A tryptophan in a surface loop was the most distinctive residue of the site on the target, a bacterial MmcQ/YjbR family DNA-binding protein. The starting binder, a helical minibinder of 90 residues, surrounded it with side chains from helices 1, 2 and 4.

Target sequence: MAHRSFKTVESIGHTLTDVEVTTTWGQPTLKVRGKMFVCIASHKSAEPNTLVVMMDFADRDALVEDDPGTYYLKEHYLNYPCVLVRLSRVRADALRDLITGAHRFVSAQRRTSSGGRRRGVARQPRAR

Starting binder sequence: MSIEEERRIQRDFMDEVGMEGAERKEFLAIYAEVKALLAAGDEAGAKKLTKDYFDRVKKQRKGNVPVSFYVDMDMALDYAKKVVEWLKAQ

Co-folded model of the target and the binder:
């Protein structure tokens, strides 16, 4: 069970709200309300079978420090809020936590969806 | 690989960023120019054009782009290269 595939990622995704299983530029991807939160890496600096997981810089740095056999970075990715995950190494419980966390991280970034319009409200403050 | 799939993928990206109107037209023009550079073997030019475009979009939007924006940039460039290679093999 050490080797995971994107089918495992999809199964976890189906437990989360507003998730679409799709592709981003031809790579397997989960999106929440149209925003990518995990995908299979395509950049040449990434190892085969790598999942890109969106998360803030502090959380990713902690993961890489705590388990560099599973979590890694490459120079190319240093300035993006994500971590690289070796699907062959990650445990099932950890993968679930990563995907759930990425879902939350990306969902929070959309809270004030927000040109001057809010879901058809006429001329109101961006409350909600 | 198909023309329909490429169009869907482009549309999904433009939707994710929230591009509309002239912004979509500019994206499609840049994407076509990137493919032309790749077809001509100018990978360095394609990379530069792609990076310059994404930086300009982020600046124009005052940082209001998806958190995955530059991950998408890398994937778009890789995908465009695959499309060019596929077209050459047809």
């Amino acid at each position: 069970m050490a080797h995971r595939s994107f089918k495992t990622v999809e199964s976890i995704g189906h437990t989360l709200t507003d998730v679409e299983v799709t592709t981003t530029w031809g790579q397997p991807t989960l999106k929440v309300r149209g925003k990518m939160f995990v995908c299979i890496a395509s950049h040449k600096s990434a190892e085969p079978n790598t999942l890109v997981v969106m998360m803030d810089f502090a959380d990713r740095d902690a993961l890489v420090e705590d388990d560099p056999g599973t979590y890694y970075l490459k120079e190319h990715y240093l300035n993006y809020p994500c971590v690289l995950v070796r699907l062959s190494r990650v445990r099932a419980d950890a993968l679930r936590d990563l995907i759930t966390g990425a879902h939350r991280f990306v969902s929070a970034q959309r809270r004030t969806s927000s040109g001057g319009r809010r879901r058809g409200v006429a001329r109101q403050p961006r409350a909600r | 690989m198909s023309i329909e799939e490429e169009r869907r993928i482009q549309r999904d990206f433009m939707d994710e960023v929230g591009m509309e109107g002239a912004e979509r037209k500019e994206f499609l023009a840049i994407y076509a120019e990137v493919k032309a550079l790749l077809a001509a073997g100018d990978e360095a030019g394609a990379k530069k054009l792609t990076k310059d475009y994404f930086d300009r979009v982020k600046k124009q939007r005052k940082g209001n782009v998806p958190v995955s924006f530059y991950v998408d940039m890398d994937m778009a460039l890789d995908y465009a290269k695959k499309v060019v290679e596929w077209l050459k093999a047809q």

All structures and binding effects were computed, not measured. Each design carried one mutation in the binder and was compared with the baseline, the best design up to that point.

## Design 1: position 79

The mutation was Y to F at position 79, in helix 4, where the tyrosine lay against target W25 and G26. With phenylalanine in place, predicted binding fell sharply, and the starting binder remained the baseline. The variant could not be placed reliably on the target, so its contacts were unknown. The missing hydroxyl presumably mattered, although no hydrogen bond from it to the target had been seen.

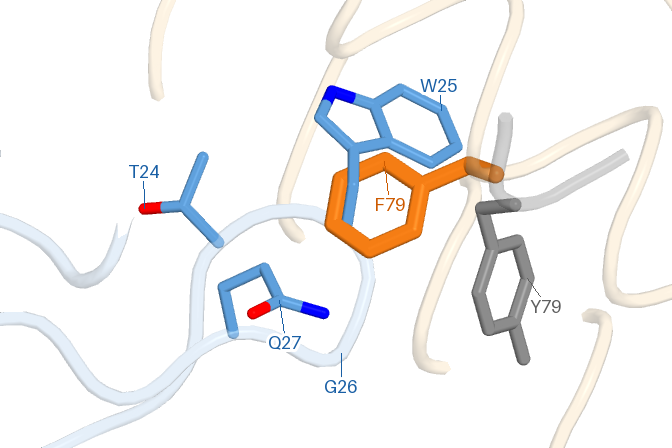
Y (gray) to F (orange) at position 79, overlaid on the baseline pose, with target T24, W25, G26 and Q27 in blue. Only one of the repeated predictions is pictured each time, with dashes for its possible hydrogen bonds; the description keeps to bonds found in a majority of the models.

## Design 2: position 71

V to L at position 71 lengthened a helix 4 side chain that touched target M36, V52 and Y80. When this mutation was made, predicted binding went up greatly, and the design became the baseline. Leucine kept M36 and Y80 and reached Y77 in place of V52. Binder D74 gained a hydrogen bond to target Y80, while binder Q10 and V67 lost some packing. The extra carbon probably fitted this hydrophobic patch better.

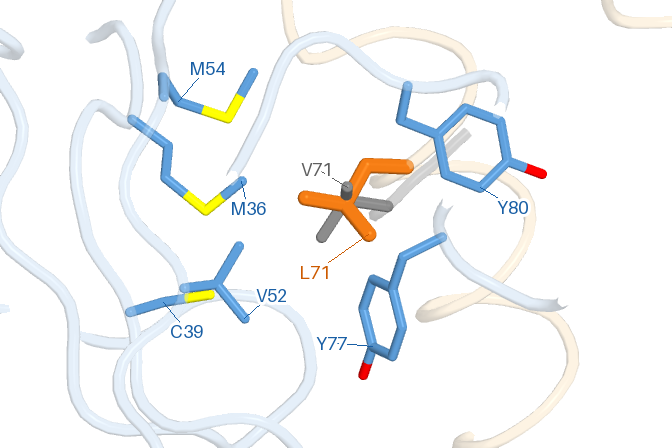
V to L at position 71, among target M36, V52, Y77 and Y80.

## Design 3: position 66

P to H at position 66 altered the loop before helix 4, where proline only grazed target Q109. The mutation greatly weakened predicted affinity. Histidine reached target K35, V106 and Q109, but the binder shifted, losing the hydrogen bonds from its E16 to the target M36 backbone and from its V65 backbone to target Q109. The rigid proline may have held the loop in a shape that supported both.

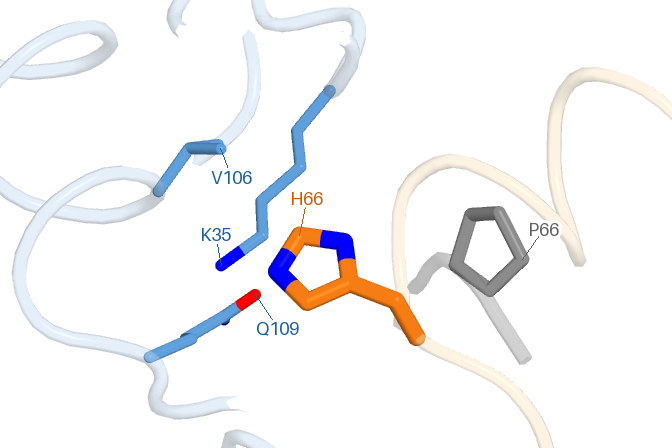
P to H at position 66, with target K35, V106 and Q109.

## Design 4: position 78

D to H at position 78 replaced a helix 4 aspartate that, in the baseline, made slight contact with target S42 and H43. The variant was predicted to associate far less readily than the baseline. No dependable model of the complex emerged, so contacts could not explain the result. A small acidic group may have suited this polar spot better than a bulkier ring.

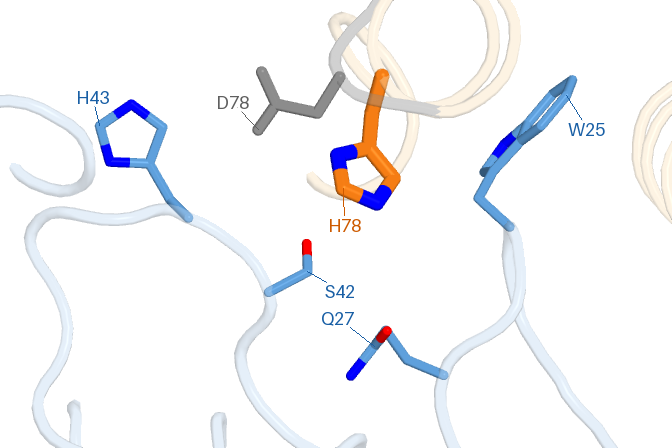
D to H at position 78, overlaid on the baseline pose, near target W25, Q27, S42 and H43.

## Design 5: position 82

K to T at position 82 shortened a helix 4 residue that brushed target Q27 and S42. With threonine in place, predicted binding stayed about level, and the baseline kept lysine. Threonine made no persistent contact with the target, suggesting that the lysine's glancing contacts had contributed little.

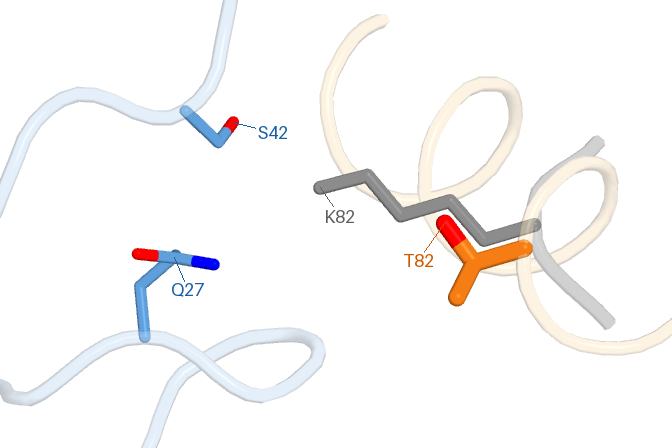
K to T at position 82, with target Q27 and S42.

## Design 6: position 75

M to S at position 75 changed a helix 4 residue lodged among target T24, W25, Q27 and C39. When serine was introduced, computed binding went down. It retained only W25, and binder L71 lost target M36. New hydrogen bonds from binder R8 to target T22 and T23 did not compensate. The long, flexible methionine probably filled a space that a small polar group could not.

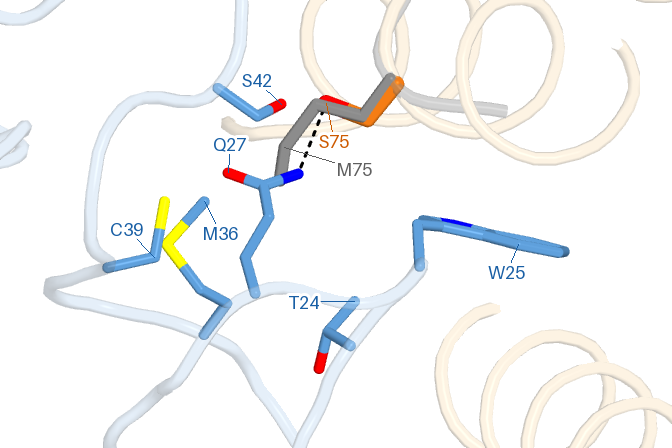
M to S at position 75, among target T24, W25, Q27 and C39.

## Design 7: position 10

Q to F at position 10 put an aromatic ring in helix 1, where glutamine lay just within reach of target W25. This weakened predicted affinity severely. Phenylalanine did pack against W25, and binder D72 gained a hydrogen bond to the same tryptophan. The contacts therefore did not explain the loss, a reminder that a busier interface need not be a better one.

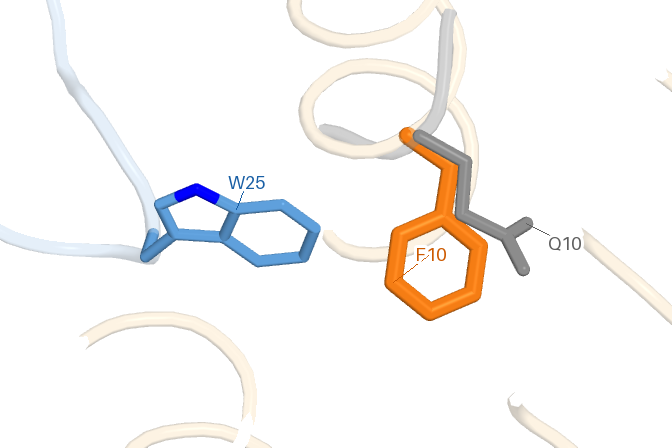
Q to F at position 10, beside target W25.

## Design 8: position 13

F to Q at position 13 replaced a helix 1 ring that rested on target W25. In the model, the variant associated less readily than the baseline. Glutamine still touched W25 and added a hydrogen bond to it, and binder Q10 also closed against it. A broad aromatic surface apparently served the tryptophan better here than a flexible polar amide.

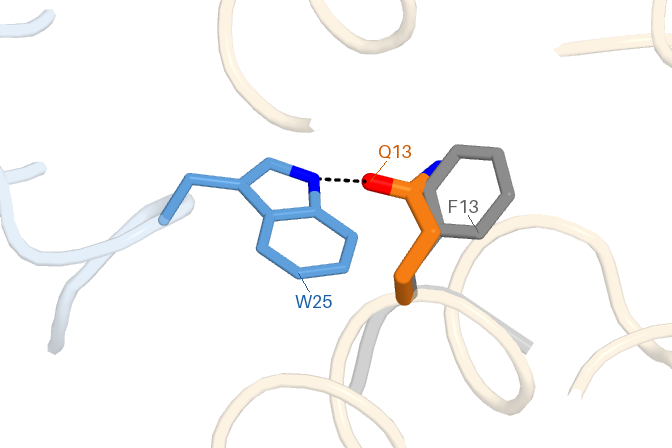
F to Q at position 13, beside target W25.

## Design 9: position 71

L to F at position 71 enlarged the helix 4 residue that contacted target M36, Y77 and Y80. With the ring in place, predicted binding fell steeply. Phenylalanine kept those partners and added C39 and V52, but binder V67, S68 and D74 lost their packing against target F105, M54 and Y80, respectively. The series suggested an optimum in size: valine underfilled the patch, whereas phenylalanine displaced its neighbours.

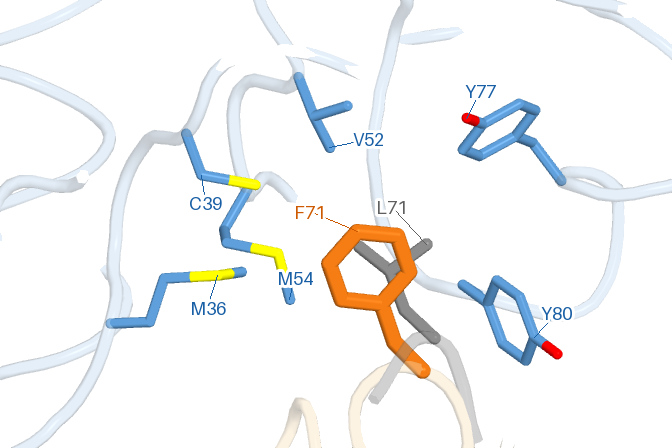
L to F at position 71, among target M36, C39, V52, Y77 and Y80.

## Design 10: position 67

V to S at position 67 altered a loop residue that leaned on target F105 and Q109 and hydrogen-bonded to Q109 through its backbone. When this mutation was made, predicted binding went down markedly. Serine formed a hydrogen bond to Q109 but packed against neither residue. The nonpolar contact of valine was probably what anchored the loop to this target helix.

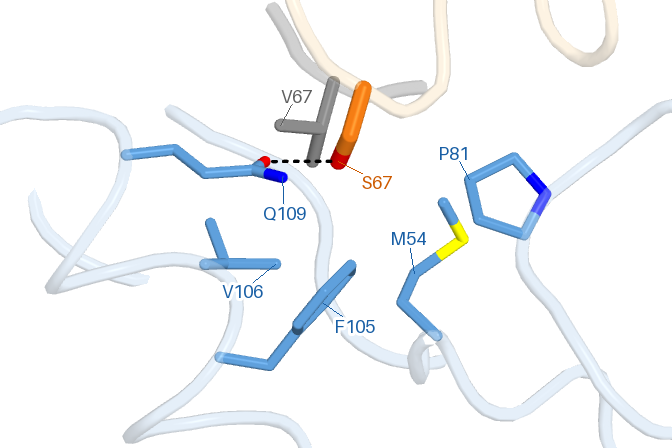
V to S at position 67, with target M54, F105, V106 and Q109.

## Design 11: position 76

A to L at position 76 added bulk in helix 4, where alanine sat against target W25. The mutation weakened computed affinity. Leucine still touched W25, and contacts appeared elsewhere, including hydrogen bonds from binder R8 to target T23 and from binder D72 to target W25. These gains left the decline unexplained, although crowding beside the tryptophan was one possibility.

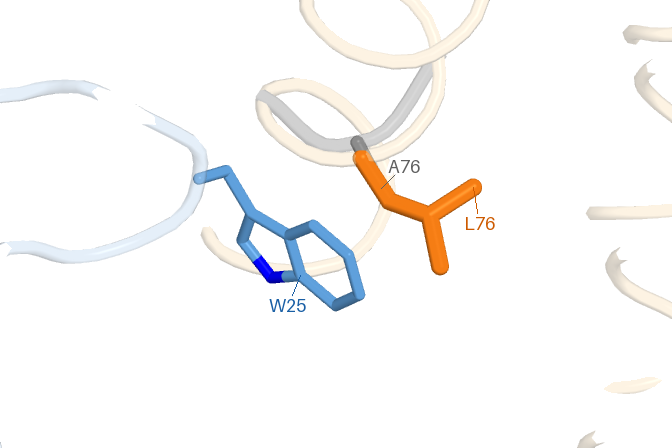
A to L at position 76, beside target W25.

## Design 12: position 9

I to E at position 9 introduced a charge in helix 1, where isoleucine contacted target W25. The variant was predicted to associate more readily than the baseline and replaced it, carrying L71 forward. Glutamate lay along target T23, T24 and W25, hydrogen-bonding to T23 and to the backbone of W25 and G26. Binder Q10, D72 and Y79 also gained contacts with this loop. The carboxylate probably satisfied backbone amides, which a hydrocarbon side chain cannot do.

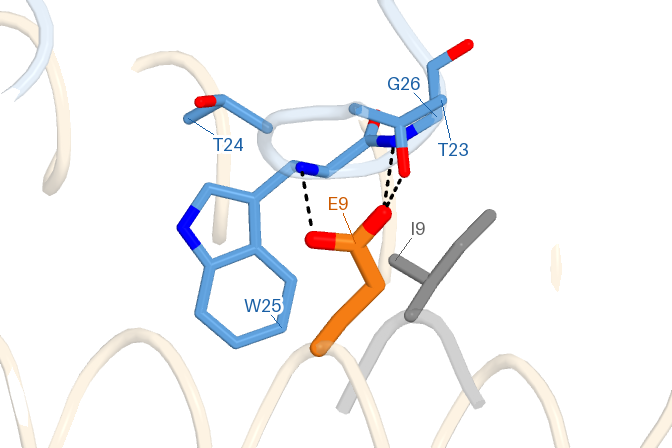
I to E at position 9, with target T23, T24, W25 and G26.

## Design 13: position 70

Y to V at position 70 replaced a helix 4 ring that lay against target Y80. With valine in place, predicted binding fell. Valine still reached Y80, but binder D74 lost its packing there and its hydrogen bond to target H76. The larger tyrosine may have helped seat this stretch of helix so that D74 could engage both.

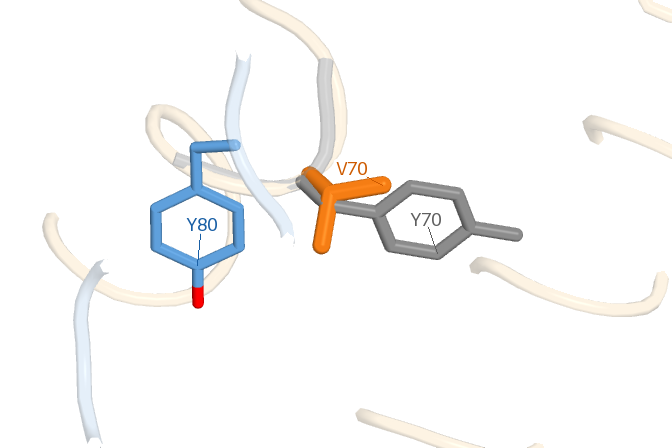
Y to V at position 70, beside target Y80.

## Design 14: position 20

E to S at position 20 shortened a residue in the loop after helix 1 that scarcely met target Q124. When serine was introduced, predicted binding hardly moved, and the baseline was retained. Serine had no lasting target contact, so the glutamate's charge appeared dispensable.

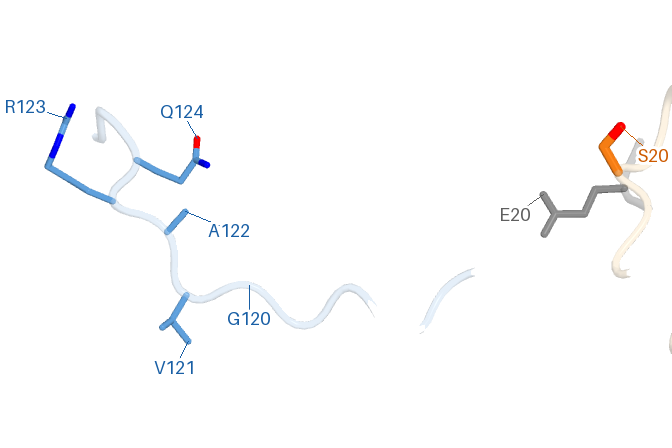
E to S at position 20, with the target segment from G120 to Q124.

## Design 15: position 15

D to L at position 15 replaced a helix 1 aspartate that had no stable contact with the target. The mutation left predicted affinity essentially as it was and was not carried forward. Leucine found no partner either, so its hydrophobic surface presumably had nothing on the target to cover.

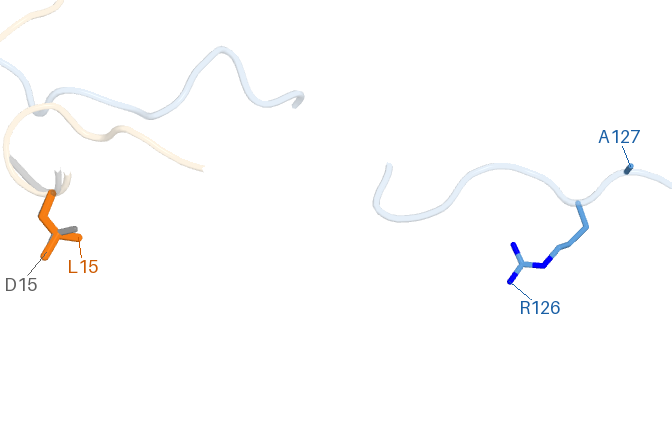
D to L at position 15, with target R126 and A127.

## Design 16: position 20

E to L at position 20 substituted a nonpolar group for the loop glutamate that skimmed target Q124. The variant was expected to associate about as readily as the baseline, which stayed unchanged. Leucine rested against target S114, but touching this small polar residue apparently offered little.

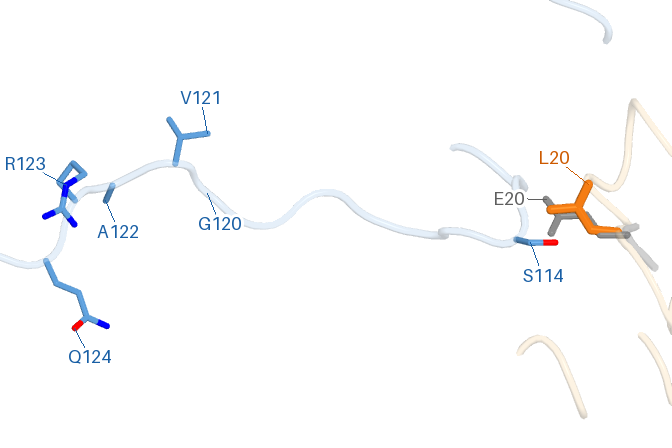
E to L at position 20, with target S114 and G120 to Q124.

## Design 17: position 61

R to D at position 61 reversed a charge in helix 3, where arginine hydrogen-bonded to the backbone of target T112. With aspartate in place, modelled binding fell. The new residue made no sustained target contact, and binder E16 and P66 also lost their hold on T112. The long arginine, a hydrogen-bond donor, probably helped pin this target loop against the binder.

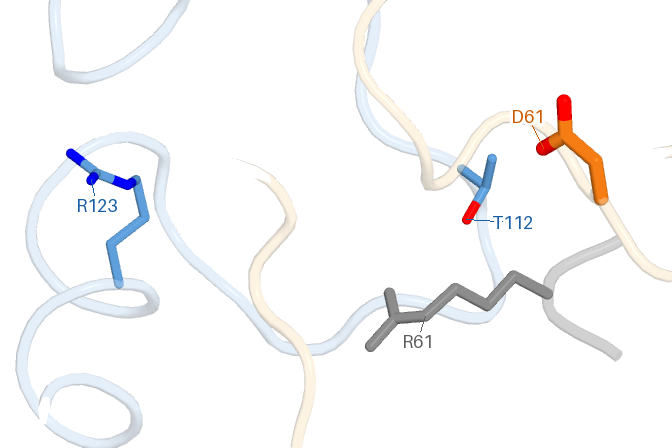
R to D at position 61, with target T112 and R123.

## Design 18: position 79

Y to R at position 79 replaced the helix 4 tyrosine that covered target W25 and G26. When this mutation was made, predicted binding went down sharply. Arginine touched the same residues, and binder E5 and R8 gained hydrogen bonds to target T23 and T22, respectively. However, binder E9 lost its packing against target T24 and its bond to the W25 backbone. Together with the phenylalanine result, this suggested that both the ring and the hydroxyl mattered.

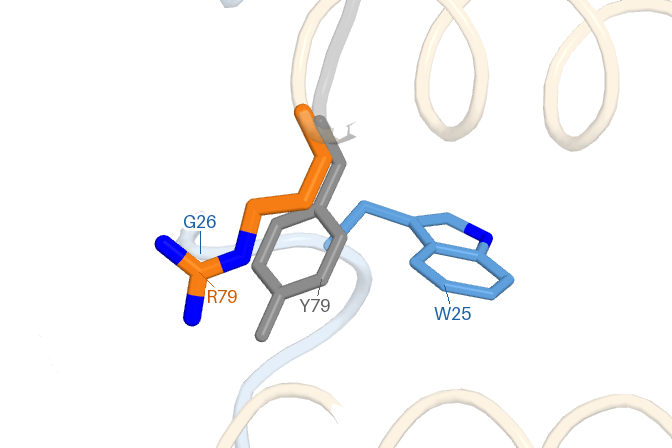
Y to R at position 79, with target W25 and G26.

## Design 19: position 15

D to E at position 15 lengthened a helix 1 acid that lacked a consistent target partner. This left computed affinity about the same, and the mutation was not kept. Like leucine, glutamate did not engage the target, as expected for a position outside the interface.

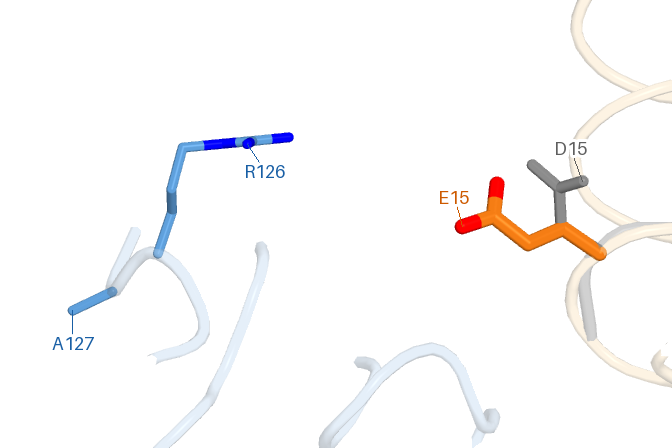
D to E at position 15, with target R126 and A127.

## The best design and the target's preferences

Design 12 was the best overall. It combined V to L at position 71 with I to E at position 9, had a confidently modelled interface, and was predicted to bind far better than the starting binder.

Final binder sequence: MSIEEERREQRDFMDEVGMEGAERKEFLAIYAEVKALLAAGDEAGAKKLTKDYFDRVKKQRKGNVPVSFYLDMDMALDYAKKVVEWLKAQ

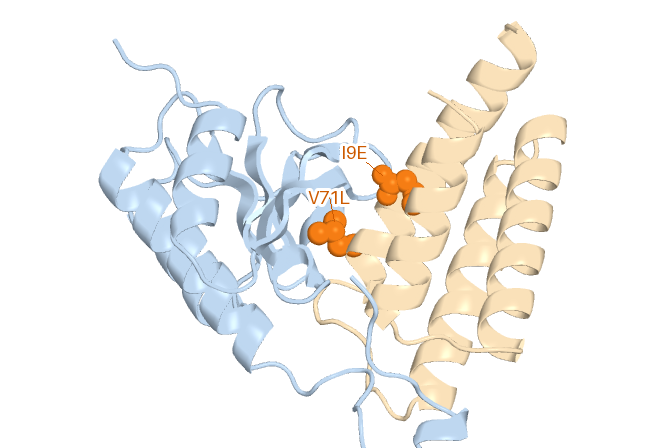
The final complex, with the target in pale blue, the binder in pale orange, and binder E9 and L71 as orange spheres.

The predictions favored a binder that enclosed target W25 while hydrogen-bonding to the backbone of its loop. On the binder, this meant glutamate at position 9, an aromatic ring at 13, a long nonpolar methionine at 75, a small alanine at 76 and tyrosine at 79. The patch around target M36, Y77 and Y80 was best met by a medium-sized leucine at binder position 71, supported by tyrosine at 70. Toward target F105, Q109 and T112, the predictions favored nonpolar valine at binder position 67, proline at 66 and a long hydrogen-bond donor, arginine, at 61.

They disfavored trading the binder's nonpolar packing at positions 13, 67 or 75 for polar groups. They also disfavored phenylalanine at 10 or 71, histidine at 66 or 78 and leucine at 76, even where the added bulk brought new contacts. Positions 15, 20 and 82 tolerated the mutations tried but offered no predicted gain.